Scientist: Which surface does this minibinder cover on its target, a DUF1573 domain-containing protein from Flavobacterium?

The target sequence is: MNFAQSGAKIEFLNKDNTIDFGTIFKEKDSGIRFFEFRNTGDLPLIISNVQSTCSCMVFSKPTEPILPGKTGKIEVKYNLTQGTIRKTITVESNAINYDNGKIPLKVKGEVIK

The 79-residue starting binder is: DRERAEEHLRAAFKALKKSGSESSFKEFFEWLREYLRRLPSRRERIRQRASIYEAFKNVLSPEEFRAFKRMMREVLRAQ

Modelled complex:
Amino acid sequence: MNFAQSGAKIEFLNKDNTIDFGTIFKEKDSGIRFFEFRNTGDLPLIISNVQSTCSCMVFSKPTEPILPGKTGKIEVKYNLTQGTIRKTITVESNAINYDNGKIPLKVKGEVIK
Amino acid sequence: DRERAEEHLRAAFKALKKSGSESSFKEFFEWLREYLRRLPSRRERIRQRASIYEAFKNVLSPEEFRAFKRMMREVLRAQ
Repeated sequence: MNFAQSGAKIEFLNKDNTIDFGTIFKEKDSGIRFFEFRNTGDLPLIISNVQSTCSCMVFSKPTEPILPGKTGKIEVKYNLTQGTIRKTITVESNAINYDNGKIPLKVKGEVIK
Repeated sequence: DRERAEEHLRAAFKALKKSGSESSFKEFFEWLREYLRRLPSRRERIRQRASIYEAFKNVLSPEEFRAFKRMMREVLRAQ
């Protein structure tokens, strides 16, 4: 019997757990993107926190449980400043397929005037 | 295991109580019914039900817990 496999599990649909803004113009882009994910486990998934080390991003996360097989999304609003986007986001959850339920995500791109 | 399942279910209900809609509660209880129905034995179903009741008793008012118990009886009877 494999008890270690029962629980909430998270799989992000974004390639390489990354949002790639590409090359964008500050005045023509909202700065808003989404990390989309699915609960691939057999118990409800809770997203408890989403954070980064900089104040350059604002997040919106689901506040309700994501039931097995269901999807959810995390909104990222990046404060567009000219230059390179290269940041790491940490998602905190009760998922069992990541160490301590913490998922590293990446945001990359380039903002031009 | 049973301890992990209890922790996940407690956290889910707490999140629903804080910010859940009526439809979210309905969806959760429908899923819970199916989850309990899939457990491999009658003994495990009884044990898991007791664990769920205890988890919710610790986060609900007496009135809310009575309503929860009524709902759980209806869910289990429909099996």

Colleague: It covers a patch made mostly of loops, where the target's nonpolar L43, P44, P65, L67 and P68 lie alongside the polar T63 and E64. The binder meets it with helices 1 and 2. All structures and effects here come from computation, with nothing measured in an experiment. Each step mutates the working design, meaning the best one so far.

Scientist: What happens with A15I in the binder's helix 1 and S24D in helix 2?

Colleague: Predicted affinity decreases sharply, and both are dropped. Binder A15 rests on target P65 and binder S24 hydrogen-bonds to target E64, but the variant cannot be placed reliably. Aspartate may repel that glutamate, or the beta-branched isoleucine may fit poorly; this step cannot separate them.

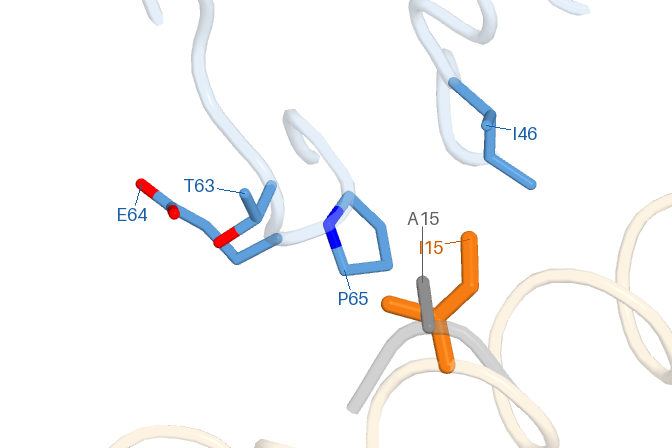
Binder mutation A15I near target I46, T63, E64 and P65, with the old side chain gray, the new one orange and target residues blue. These views use one predicted model apiece and draw its polar contacts as dashes; the text goes by what most predictions agree on, which may be fewer bonds.

Scientist: How about D1S at the binder's N-terminus, with H8N in helix 1?

Colleague: Predicted affinity is essentially unchanged, so the working design stays. Binder H8 lies against target G7, A8 and L43 and hydrogen-bonds to the backbone of target A8 and N94. Asparagine keeps L43 and bonds to the target's P44 backbone instead, which may offset the losses, including the contacts of binder R4 and A5. Neither residue at position 1 holds a contact.

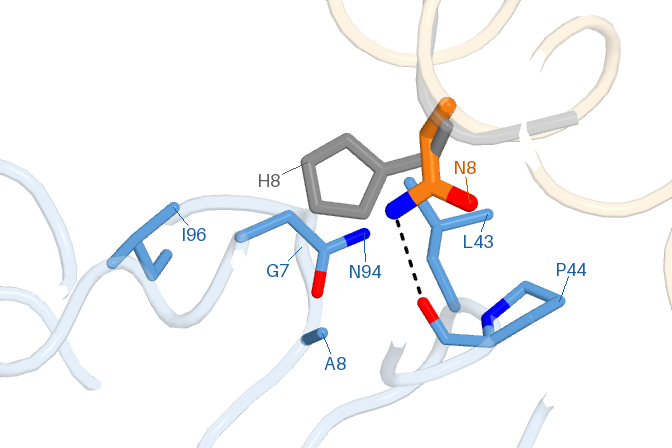
Binder mutation H8N among target G7, A8, L43, P44, N94 and I96.

Scientist: And D1E, with L9E in helix 1 and E27D in helix 2?

Colleague: That decreases predicted affinity, and none is kept. The binder sits differently, position 9 loses target P44, and the shorter D27 only grazes target L67, where E27 packs. Position 1 stays free. A charge replacing leucine beside a proline ring is a plausible cost, as is the shorter reach.

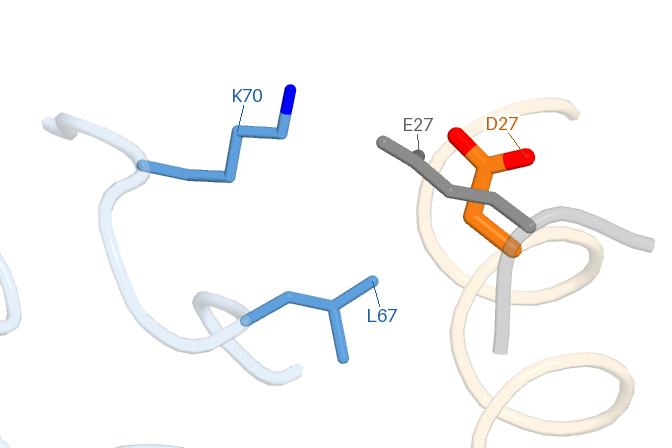
Binder mutation E27D beside target L67 and K70.

Scientist: What do L16V and S19L in helix 1 do alongside Y35W in helix 2?

Colleague: They bring a large decrease in predicted affinity and are discarded. In the working design, L16 covers target P65, S19 hydrogen-bonds to target T63, and Y35 leans on target L43. No dependable arrangement emerges for the variant, so a shorter side chain, a lost hydroxyl and a bulkier ring are all suspects.

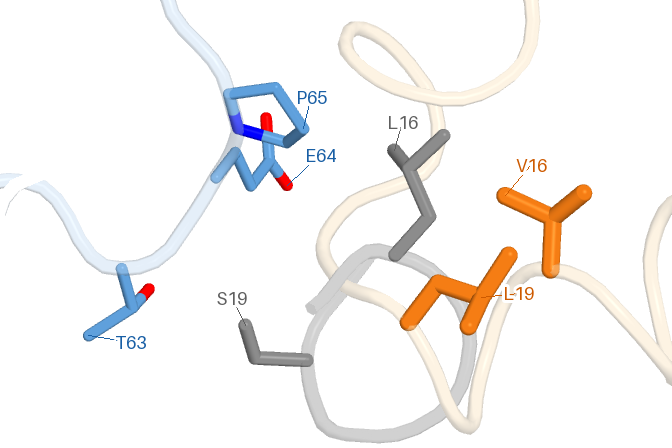
Binder mutations S19L and L16V near target T63, E64 and P65, with the variant laid onto the earlier design's pose.

Scientist: What about D1G with A12L in helix 1?

Colleague: Predicted affinity decreases steeply, so neither stays, and the model finds no convincing placement. Binder D1 has no lasting contact to lose, whereas A12 sits against target P44 and P65. Leucine may be too large for a space that suits a methyl group.

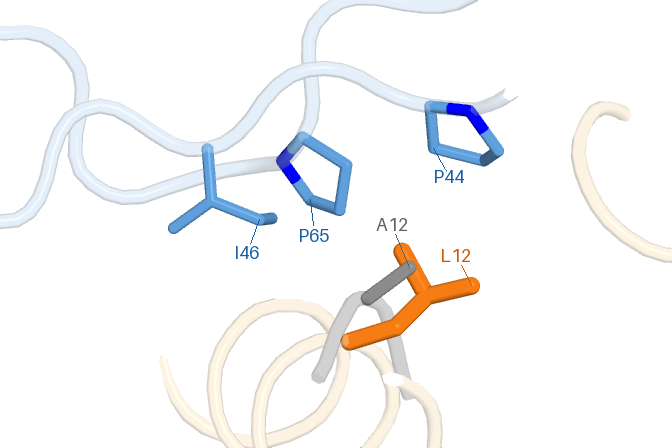
Binder mutation A12L near target P44, I46 and P65, overlaid on the earlier design's pose.

Scientist: Suppose the mutations are D1V, L16I and S19L?

Colleague: Predicted affinity decreases greatly, and the starting design remains. Binder position 16 loses target P65, position 19 trades its hydrogen bonds to target T63 for a backbone bond with E64, and position 1 stays unengaged. The binder shifts, gaining contacts with target S6, I46 and E64 while its R4, A5 and H8 lose some. The new contacts apparently fail to compensate.

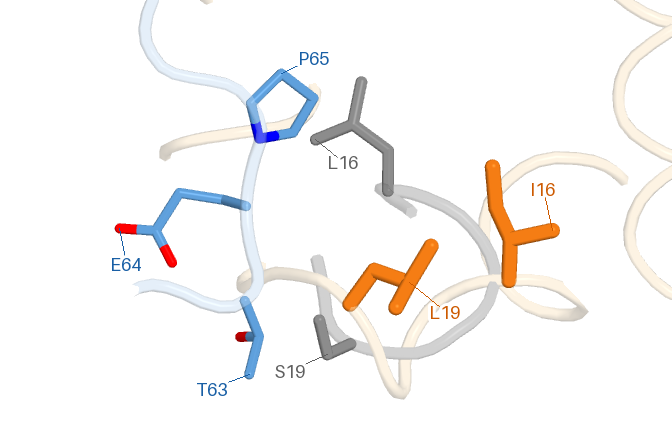
Binder mutations S19L and L16I beside target T63, E64 and P65.

Scientist: What follows from H8V and S19H, with Q48L in helix 3?

Colleague: Predicted affinity increases, and all three enter the working design. Binder V8 gives up histidine's hydrogen bonds and packs against target L43 and P44. H19 rests on target T63 in place of serine's hydrogen bonds, and binder L16 gains target E64. Position 48 has no stable contact either way. Valine plausibly suits the nonpolar leucine and proline, though no mutation can take sole credit.

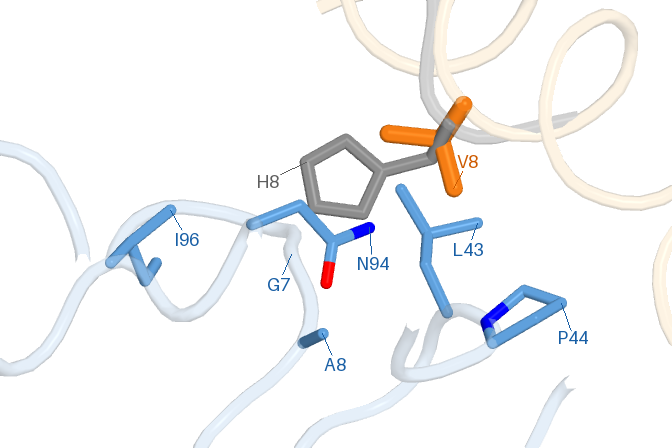
Binder mutation H8V among target G7, A8, L43, P44, N94 and I96.

Scientist: How do A11F, L16I and H19T fare, all in helix 1?

Colleague: There is a decrease in predicted affinity, so they are left behind. Binder F11 only brushes target I46, as alanine does, and T19 still meets target T63. I16 keeps target P65 but loses E64. Leucine's shape may suit position 16 better, although the other mutations could contribute.

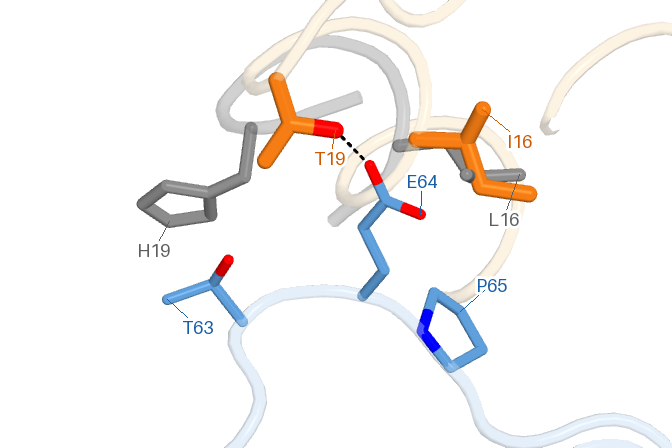
Binder mutations H19T and L16I next to target T63, E64 and P65.

Scientist: And D1S paired with F56A in helix 3?

Colleague: This pair increases predicted affinity and is carried forward. Binder D1 only skims target S6, whereas S1 forms a backbone-to-backbone hydrogen bond with target F3. Binder E44 also reaches F3, while L16 loses target E64. Position 56 makes no steady contact before or after. Engaging the target's N-terminal segment may help, but D1S brings no gain when paired with H8N, so its share is uncertain.

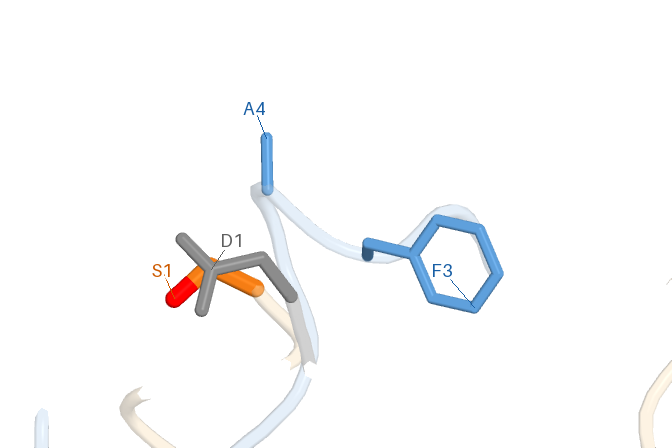
Binder mutation D1S near target F3 and A4.

Scientist: What comes of A15L, with V75A in helix 4?

Colleague: An increase in predicted affinity, and both join the working design. Binder L15 keeps alanine's contact with target P65 and extends to I46, while position 75 stays off the interface. Binder F28 gains target L67, and A12 loses target P44. Leucine probably covers more nonpolar surface, though V75A may matter too. The earlier isoleucine at 15 branches closer to the backbone and comes with S24D, so it is no clean comparison.

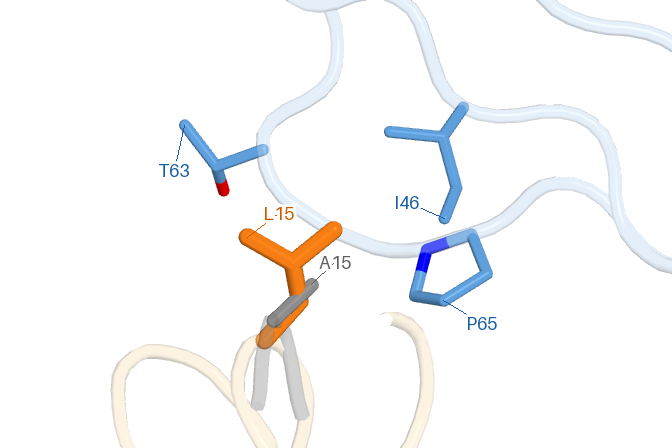
Binder mutation A15L beside target I46, T63 and P65.

Scientist: What is the effect of R4D and A12P in helix 1?

Colleague: Predicted affinity decreases markedly, and both are rejected. Binder R4 hydrogen-bonds to the target's S6 backbone and lies against I96; aspartate does neither. P12 adds target P44 and I46 to the P65 contact, yet binder A5, V8 and F28 lose contacts. Proline lacks the amide hydrogen that a helix uses, so distortion may compound the loss of arginine.

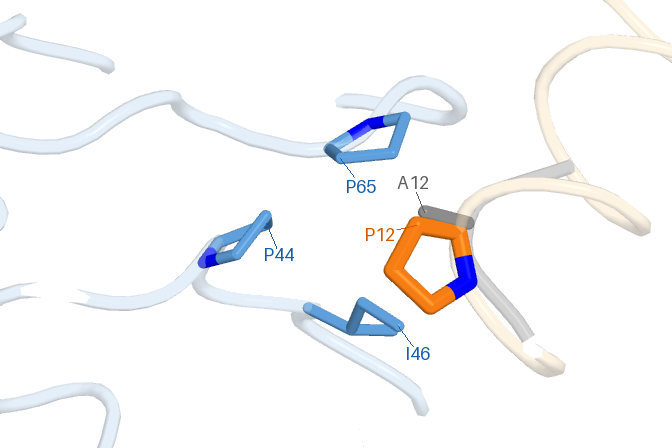
Binder mutation A12P against target P44, I46 and P65.

Scientist: How about R10A in helix 1 and K26R in helix 2?

Colleague: Predicted affinity decreases, leaving the working design as it is. Neither position holds onto the target before or after, but binder R4 loses target I96 and F28 loses target L67. Any effect is presumably indirect, and the contacts do not reveal how it arises.

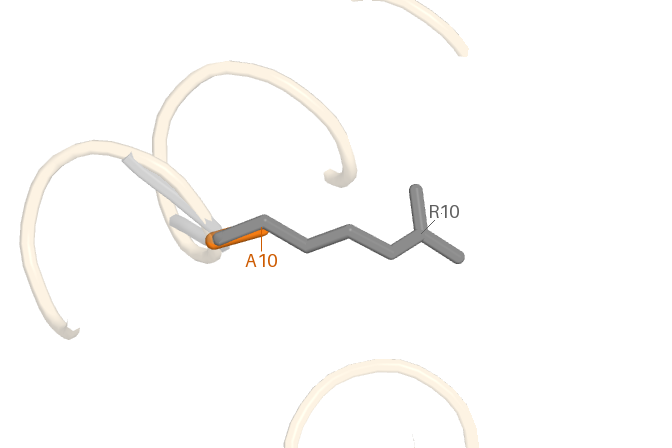
Binder mutation R10A, with no target residue close enough to draw.

Scientist: And S1K together with V8A?

Colleague: They decrease predicted affinity and are not kept. Lysine, like serine in the current working design, only grazes target S6. Alanine at binder position 8 retains target L43 but loses P44, which binder A12 picks up. A methyl group seems too small to span both residues as valine does.

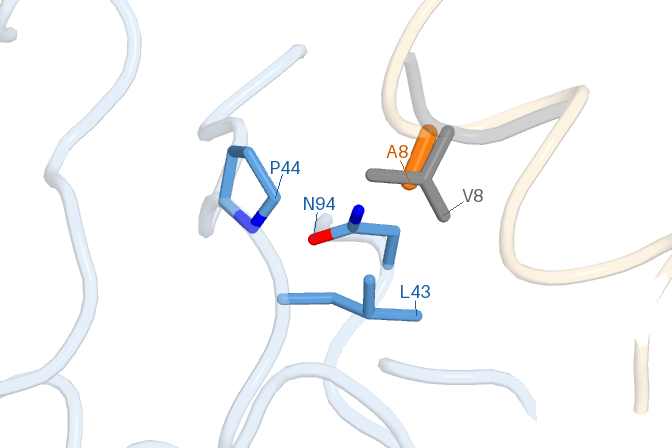
Binder mutation V8A near target L43, P44 and N94.

Scientist: What happens with L9I, plus M71R in helix 4?

Colleague: The result is a decrease in predicted affinity, so both are set aside. Isoleucine loses the contact that binder L9 makes with target P44, and position 71 engages nothing on the target in either form. Binder A12 gains P44, while F28 loses target L67. Shape may matter at position 9 as well as hydrophobicity, though M71R could also disturb the binder itself.

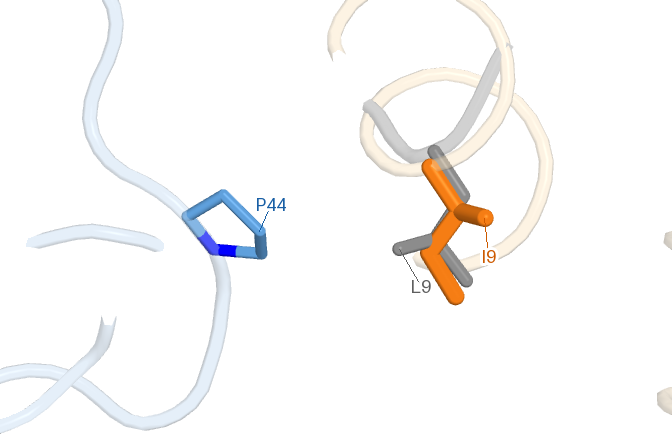
Binder mutation L9I beside target P44.

Scientist: What about R10A with S21T, in the loop between helices 1 and 2?

Colleague: Predicted affinity decreases by a wide margin, and neither is adopted. Binder position 10 remains off the target, and threonine hardly meets target E64, just like serine. Binder R4 loses its hydrogen bond to the target's S6 backbone, but the contacts do not readily explain so large a change.

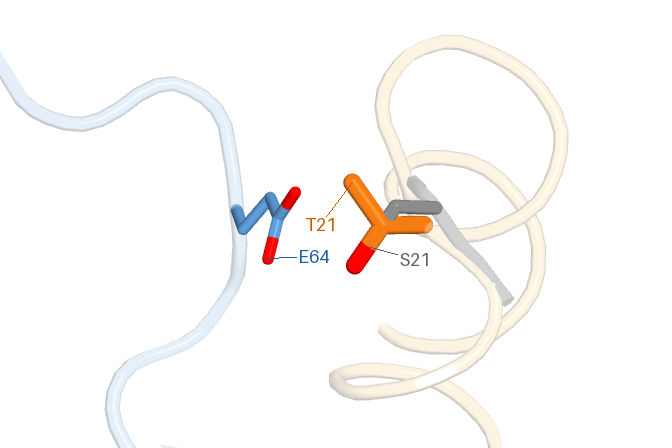
Binder mutation S21T near target E64.

Scientist: How does the design respond to H19L, with W31G in helix 2?

Colleague: Predicted affinity decreases sharply, so the working design stands. Binder W31 spreads across target L43, P44, L67 and P68, and H19 rests on target T63; the variant has no trustworthy placement. Glycine removes that broad ring and may weaken the helix. Leucine at 19 may share the blame, since every variant carrying it does far worse, always with other mutations.

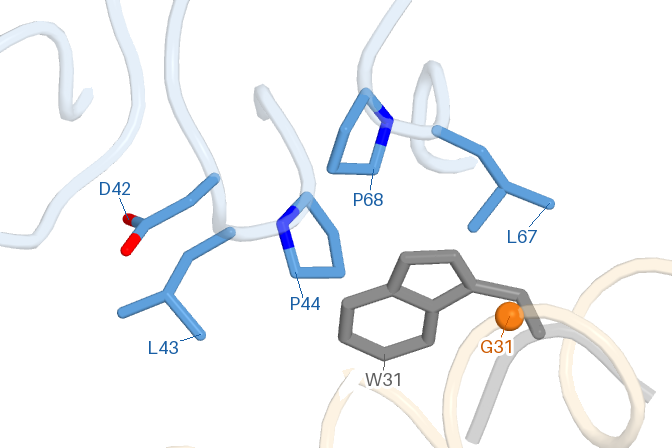
Binder mutation W31G near target D42, L43, P44, L67 and P68, superimposed on the earlier design's pose.

Scientist: Which design is best overall?

Colleague: The one carrying D1S, H8V, A15L, S19H, Q48L, F56A and V75A. Its predicted affinity is far higher than the starting design's, and its interface is modelled with confidence.

Its sequence is: SRERAEEVLRAAFKLLKKHGSESSFKEFFEWLREYLRRLPSRRERIRLRASIYEAAKNVLSPEEFRAFKRMMREALRAQ

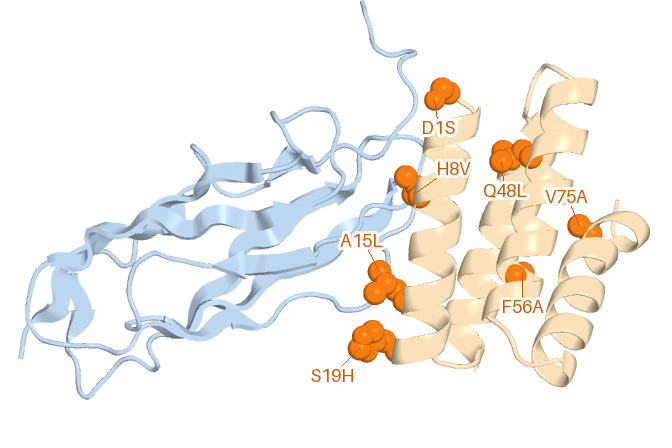
The whole final complex, with the target pale blue, the binder pale orange and side chains that differ from the start as orange spheres.

Scientist: So what does this target want from a binder?

Colleague: The predictions favor well-fitted nonpolar side chains over its leucine- and proline-rich loops, though mutations come in groups and each preference is an inference. On helix 1, that means A5, V8 and L9 over target L43 and P44, a small A12 and a leucine at 16 against target P65, and L15 bridging target P65 and I46. On helix 2, it means the broad W31 ring, with Y35 on target L43 and F28 on target L67.

Around that center, they favor polar partners: binder R4 at the target's S6 backbone and I96, H19 on target T63, S24 hydrogen-bonded to target E64, and E27 lying on target L67 while forming a salt bridge with K70. They disfavor variants with acidic residues at binder positions 4, 9 or 24, leucine or proline at 12, beta-branched replacements for L9 or L16, leucine at 19, or less bulk at V8 or W31. They also favor leaving binder R10 and S21 alone, despite how little either touches the target.